Client: The target is the transcriptional activator HlyU from Phreatobacter stygius: MSFLKSLFGRRAASEEAKAPDPAHALEYKGFVIRATPFKNEGQFQTAGSIEKEIDGVRQEHKFLRADRHASFEDAVTFSLSKGRQIIDEQGDRVFR

The starting binder is a nanobody, numbered sequentially along its chain: EVQLVESGGGLVQAGGSLRLSCVASGITKPRILMAWYRQPPGNERDWVATILDDVTSYADSVKGRFTVSRDNAKNTLYLQMNSLEPEDTATYYCWDGQNRIWGQGTLVTVSS

A model of the two together, with the target as the first chain:
């Protein structure tokens, strides 16, 4: 147990790999927005998901946008803001 | 340089209330994404609440009891804590997502 953790436990310095940072998610109007920007050609592209439980069933809508950002932190903020905009425009229809 | 200073912590009895403040100085970027975290004695730092612009989100353990707000004219983020419980005892930290900085923390102790 600890031996295998030691081999992969070197990643203990990258605690983010174990769980998403809660500050990269946002509850809004009964939805959960998650920012999942990714590195693309040296920049970070806006991307995320919108989730909601409707009638006991988890619904998910993934979104991706063309805009890219020099910093990961900006990409997180823009991804959350985009998710909010989508929810404001579509509501539950985002899943249909 | 950007600095965050928390204040308002102290000793309070269970059921009581406190309001924490986080005052920012040296801001060079819009403060769109900010958060409160807390570190109970002997434990890891836990997320408490996030504010994105005017939208707030809370950890389940504090929903209905804690409220985040801010005053942009004063560069201040607030955490209103009501119906406090001994389990809320922790050092509370303010976090700025755009500047990736933490405050020094303010201690809240809730006695039974």
């Amino acid at each position: 147990m600890s031996f295998l953790k030691s081999l992969f436990g070197r990643r203990a310095a990258s605690e983010e790999a174990k769980a998403p940072d809660p500050a990269h998610a946002l509850e809004y109007k009964g939805f959960v927005i998650r920012a999942t920007p990714f590195k693309n050609e040296g920049q970070f592209q806006t991307a995320g998901s919108i989730e909601k439980e409707i009638d006991g069933v988890r619904q998910e809508h993934k979104f991706l946008r063309a805009d890219r950002h020099a910093s990961f932190e900006d990409a997180v903020t823009f991804s959350l803001s985009k998710g909010r905009q989508i929810i404001d425009e579509q509501g539950d229809r985002v899943f249909r | 340089e950007v600095q965050l200073v928390e204040s308002g912590g102290g000793l309070v009895q269970a059921g009581g209330s406190l309001r924490l403040s986080c005052v920012a100085s040296g801001i060079t970027k819009p403060r769109i994404l900010m958060a409160w975290y807390r570190q109970p004695p002997g434990n890891e730092r836990d997320w408490v609440a996030t504010i994105l612009d005017d939208v707030t989100s809370y950890a389940d353990s504090v929903k209905g009891r804690f409220t985040v707000s801010r005053d942009n004219a004063k560069n201040t983020l607030y955490l209103q804590m009501n119906s406090l419980e001994p389990e809320d005892t922790a050092t509370y930290y303010c976090w700025d997502g755009q500047n990736r900085i933490w405050g020094q923390g303010t201690l809240v102790t809730v006695s039974s």

Where does it sit?

Consultant: Mainly against the target's helical residues from Glu73 to Arg84 and its stretch from Asp21 to Tyr28, which runs into a strand. All structures and outcomes here are computed, and none is measured.

Client: The first trial puts asparagine in place of Thr50 and Asp53, and lysine in place of Tyr58 and Arg100. Asp53 and Arg100 form salt bridges with the target's Arg84 and Glu73; the other two only graze it.

Consultant: This variant is predicted to bind much more weakly. No reliable pose emerges, so the cause is unclear, though neutralizing Asp53 may contribute.

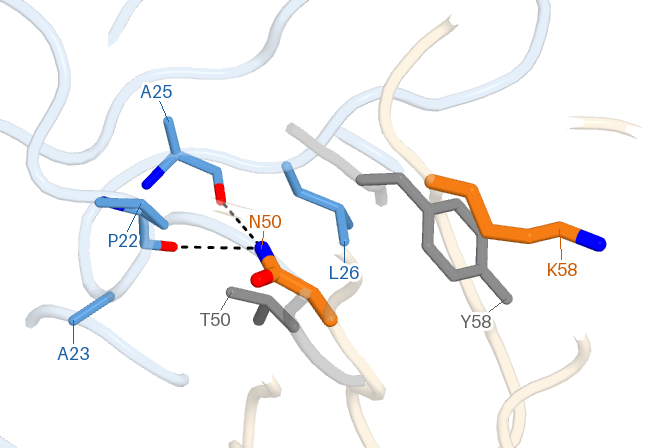
Asparagine in place of Thr50 and lysine in place of Tyr58 near the target's Pro22 and Leu26, with old side chains gray, new ones orange and target residues blue. In every panel, a dashed line is a polar contact in that particular model; the description keeps to bonds found in a majority of the models.

Client: What about tryptophan in place of Thr50, glutamate in place of Asp53, asparagine in place of Ser57 and phenylalanine in place of Gly97? Ser57 hydrogen-bonds to the target's Glu27 backbone, and CDR3's Gly97 brushes its Glu73.

Consultant: That is expected to be a stronger binder and becomes the template. In a shifted pose, Trp50 meets the target's Pro22 and Leu26, Glu53 reaches its Ser81 and Arg84, and Asn57 keeps the backbone bond. Phe97 covers the target's Ala23, Glu73 and Val76. Added packing may help, but no single mutation can take the credit.

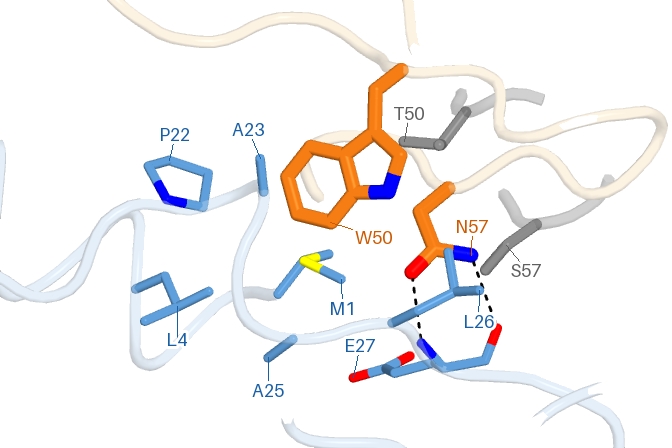
Asparagine in place of Ser57 and tryptophan in place of Thr50, beside the target's Pro22, Leu26 and Glu27.

Client: And asparagine in place of Gln98, which now hydrogen-bonds to the target's Asp74 and rests against its Thr77?

Consultant: The nanobody is predicted to bind more tightly, so this is the new template. Asn98 hydrogen-bonds to both residues, suggesting that the shorter amide suits this pose.

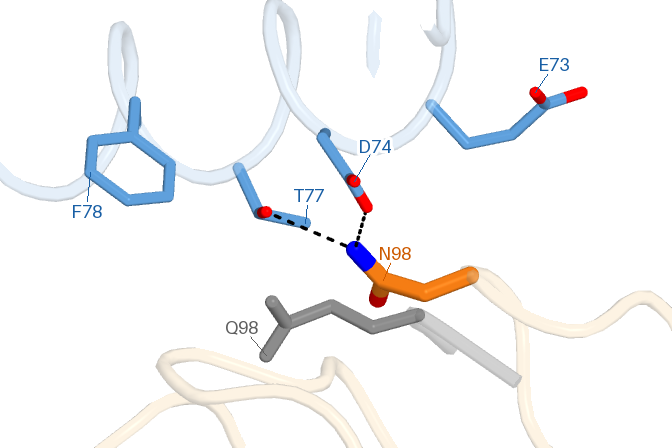
Asparagine in place of Gln98, by the target's Asp74 and Thr77.

Client: Next come methionine in place of Arg31, proline in place of Thr56, serine in place of Asn57 and glutamine in place of Arg100. CDR1's Arg31 contacts the target's Thr77, Phe78 and Ser81, positions 56 and 57 adjoin its Glu27, and Arg100 pairs with its Glu73.

Consultant: A much weaker binder is expected. Positions 31, 56 and 57 lose steady contact, and Gln100 has no charge for the salt bridge. Proline may also distort CDR2.

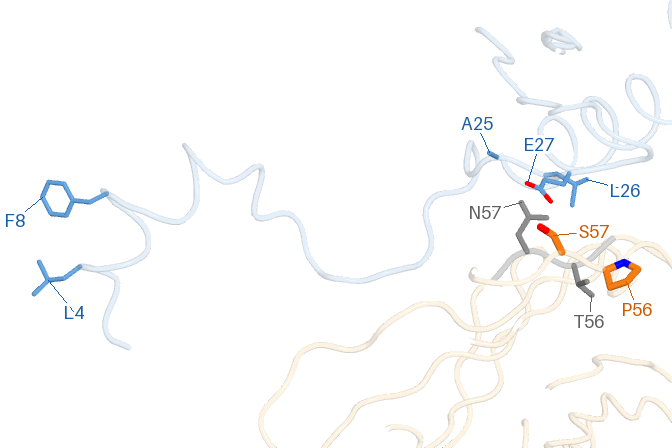
Serine in place of Asn57 and proline in place of Thr56, near the target's Leu26 and Glu27.

Client: How about aspartate in place of Asn98, the partner of the target's Asp74 and Thr77?

Consultant: It is predicted to bind far more weakly, without a dependable pose. Aspartate probably repels the target's Asp74 and Glu73, and it lacks the amide's hydrogen-bond donor.

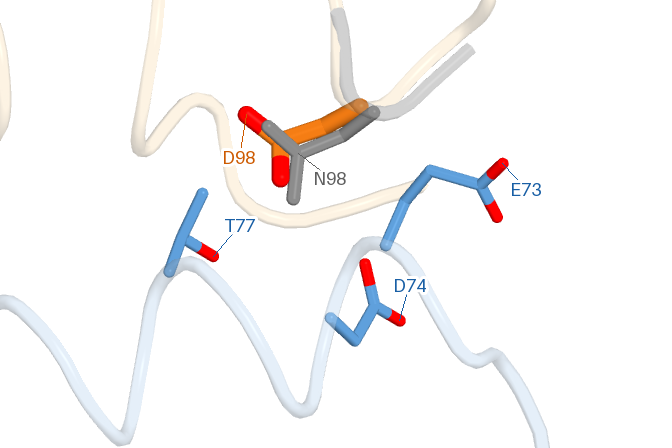
Aspartate in place of Asn98, overlaid on the template's pose near the target's Glu73, Asp74 and Thr77.

Client: Take methionine in place of Arg31, threonine in place of Trp50, arginine in place of Phe97 and glutamine in place of Asn98. Trp50 lies against the target's Pro22 and Leu26, and the others along its helix around Thr77.

Consultant: This combination is expected to be a weaker binder. The pose moves, and Arg97 gains salt bridges to the target's Asp21 and Glu73. Those may not repay Met31's lost contacts and the missing aromatic ring.

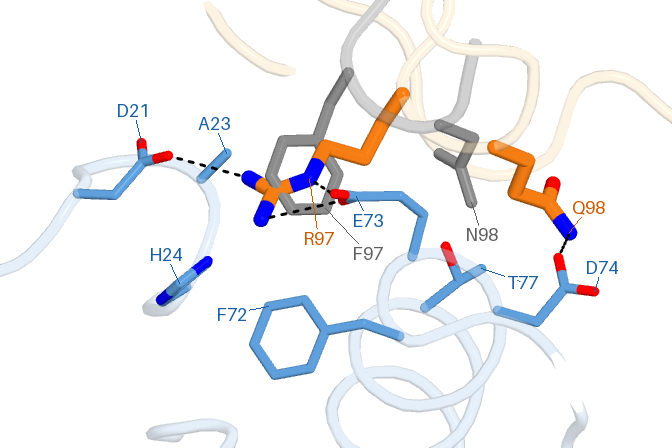
Arginine in place of Phe97 and glutamine in place of Asn98, near the target's Asp21, Glu73 and Asp74.

Client: Another trial has tyrosine in place of Lys29, tryptophan in place of Arg31, valine in place of Phe97 and glutamine in place of Asn98. Lys29 makes a salt bridge with the target's Asp74, and the rest touch its Thr77.

Consultant: The variant is predicted to bind much more weakly, and its placement is uncertain. Removing two positive charges near an acidic patch is one plausible cause.

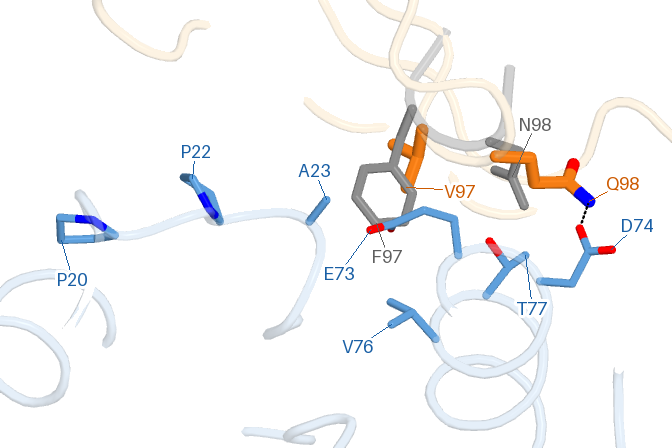
Valine in place of Phe97 and glutamine in place of Asn98, near the target's Glu73, Asp74 and Thr77.

Client: What of threonine in place of Trp50 alone, where the ring meets the target's Pro22 and Leu26?

Consultant: A stronger binder is expected, and it becomes the template. Thr50 hardly reaches the target, but the pose shifts: the binder's Leu33 regains the target's Leu80, and framework Tyr37 hydrogen-bonds to its Asp21. Tryptophan's bulk may have obstructed this fit.

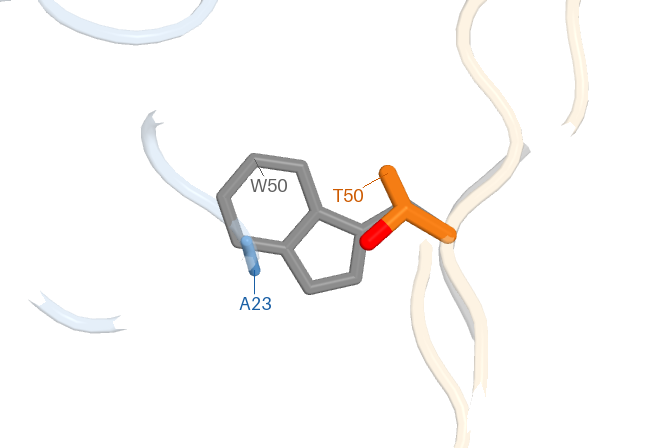
Threonine in place of Trp50 near the target's Ala23, with the old binder overlaid on the new pose.

Client: Consider serine in place of Ile32, tyrosine in place of Leu33, isoleucine in place of Leu52 and asparagine in place of Asp54. The first three cover the target's Thr77, Leu80 and Leu26, while Asp54 pairs with its Arg84.

Consultant: This is predicted to bind far more weakly. Tyr33 finds the target's Ala23 backbone, but neither it nor Ile52 holds the target's Leu80. Ser32 makes scant contact and Asn54 loses the salt bridge, so hydrophobic and charge losses probably add up.

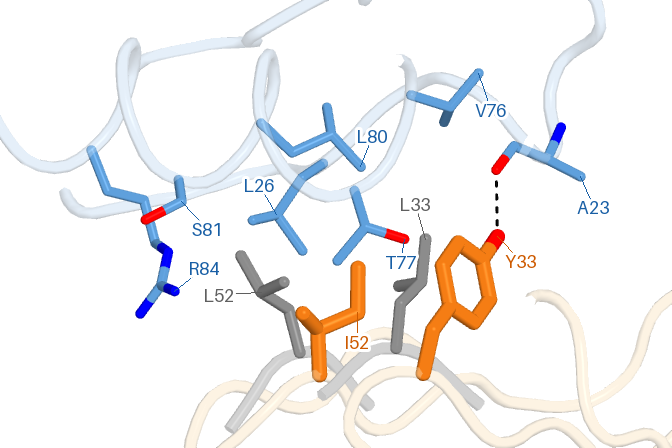
Tyrosine in place of Leu33 and isoleucine in place of Leu52, near the target's Ala23, Leu26 and Leu80.

Client: And isoleucine in place of Leu33, proline in place of Leu52, valine in place of Phe97 and lysine in place of Arg100? Both leucines touch the target's Leu80, and the other two its Glu73.

Consultant: Expect a much weaker binder. There is no trustworthy pose to explain it, although reshaping three hydrophobic contacts could spoil the fit.

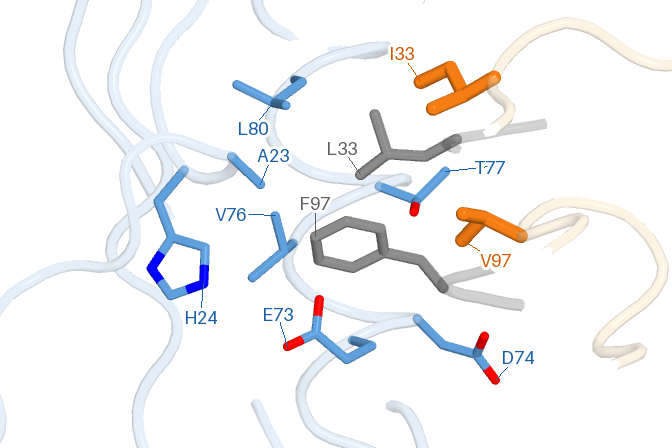
Valine in place of Phe97 and isoleucine in place of Leu33, near the target's Ala23, Glu73 and Leu80.

Client: Then leucine in place of Ile32, isoleucine in place of Leu33, threonine in place of Phe97 and phenylalanine in place of Arg100? The first pair lies on the target's Thr77, the second on its Glu73.

Consultant: It is predicted to bind much more weakly, again with no clear pose. Losing the ring at 97 or the charge at 100 could be responsible.

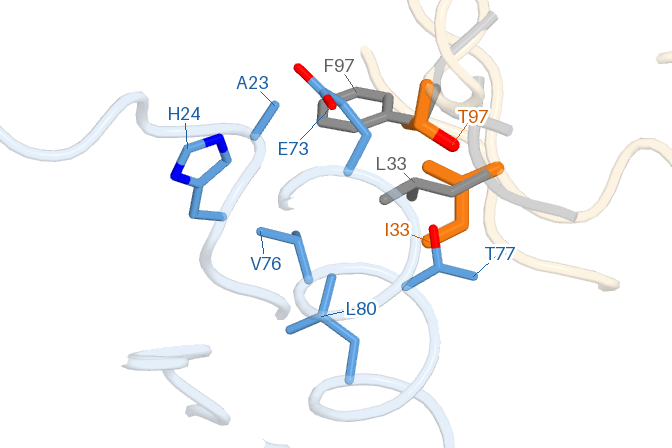
Threonine in place of Phe97 and isoleucine in place of Leu33, overlaid on the template's pose near the target's Glu73 and Leu80.

Client: What happens with arginine in place of Lys29, which pairs with the target's Asp74?

Consultant: Predicted binding is about the same, and the template stays. Arg29 keeps the salt bridge, so either positive side chain seems to serve.

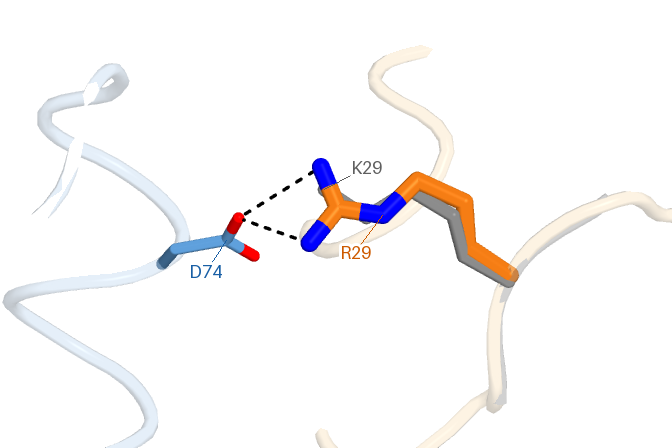
Arginine in place of Lys29 by the target's Asp74, with the old binder overlaid on the new pose.

Client: And methionine in place of Leu52, which spans the target's Leu26 and Leu80?

Consultant: That is expected to be a weaker binder. Met52 keeps both contacts and adds the target's Ser81, but the binder's Tyr37 loses the target's Asp21. The longer chain may nudge the interface out of position.

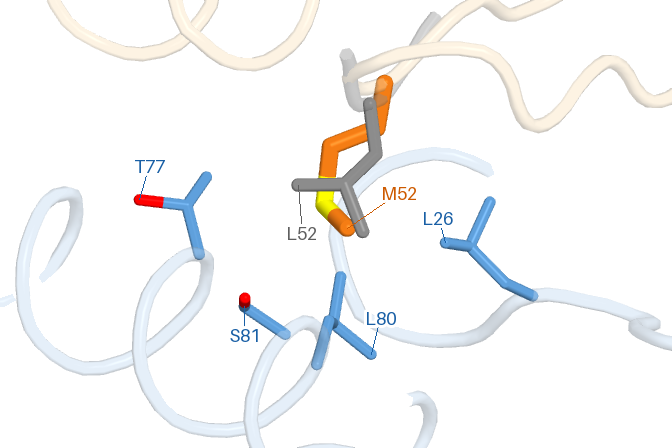
Methionine in place of Leu52, among the target's Leu26, Leu80 and Ser81.

Client: How does arginine in place of Leu33 fare, where leucine sits on the target's Thr77 and Leu80?

Consultant: It is predicted to bind more weakly. Arg33 gains hydrogen bonds and a salt bridge to the target's Glu73, yet leaves its Leu80, and several CDR3 contacts disappear. Burying a charge probably costs more than these bonds return.

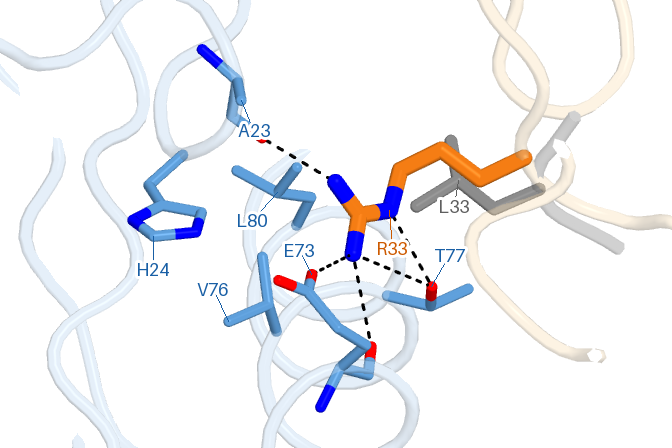
Arginine in place of Leu33, near the target's Glu73, Thr77 and Leu80.

Client: What about serine in place of Asn57, which contacts the target's Leu26 and bonds to its Glu27 backbone?

Consultant: Little change in binding is predicted, so Asn57 stays. Serine keeps both interactions, suggesting that either small polar residue fits this strand.

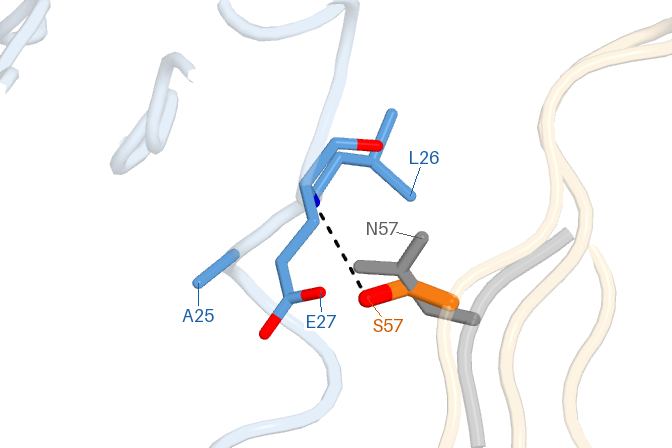
Serine in place of Asn57, beside the target's Leu26 and Glu27.

Client: And glutamine in place of Asn98, which hydrogen-bonds to the target's Asp74 and Thr77?

Consultant: It is expected to bind about as tightly, leaving the template unchanged. Gln98 merely rests on the target's Thr77, and the contacts don't explain why losing both bonds costs so little. Asparagine's earlier advantage may depend on the pose.

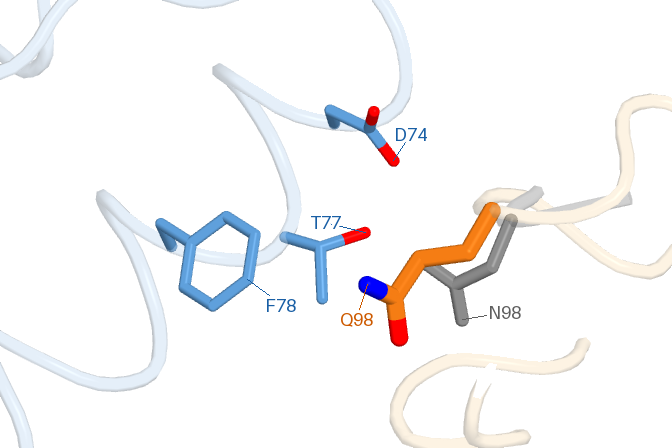
Glutamine in place of Asn98, near the target's Asp74 and Thr77.

Client: Which design is best overall?

Consultant: The one carrying Glu53, Asn57, Phe97 and Asn98, with Thr50 restored: EVQLVESGGGLVQAGGSLRLSCVASGITKPRILMAWYRQPPGNERDWVATILEDVTNYADSVKGRFTVSRDNAKNTLYLQMNSLEPEDTATYYCWDFNNRIWGQGTLVTVSS

It is predicted to bind much more tightly than the starting nanobody, with a confidently modelled interface.

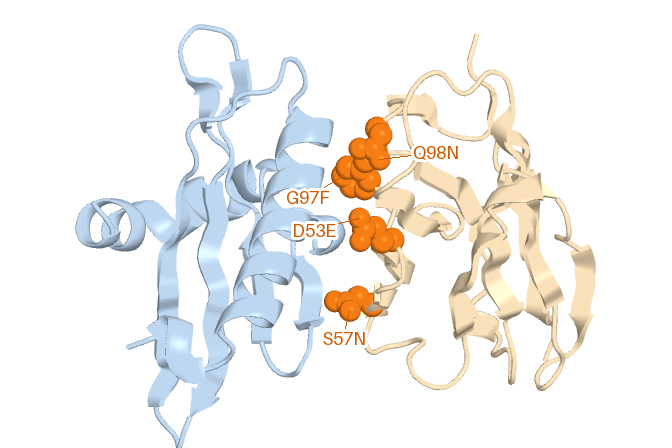
The final complex, with the target pale blue, the binder pale orange and side chains that differ from the start as orange spheres.

Client: So what does this target want from a binder?

Consultant: The predictions favor a hydrophobic center with matched charges around it. The binder's Ile32, Leu33, Leu52 and Val55 cover the target's Thr77, Leu80, Leu26 and Tyr28, while Phe97 lies over its Ala23, His24 and Glu73. Acidic binder residues at 53 and 54 face the target's Arg84, and basic ones at 29 and 100 face its Asp74 and Glu73. Support for most of these comes from contacts and combined mutations.

Single mutations favor a neutral amide at 98, serine or asparagine at 57, and threonine at 50, which seems to let Tyr37 reach the target's Asp21. They argue against aspartate at 98, tryptophan at 50, arginine at 33 and methionine at 52, even where a larger side chain adds contacts.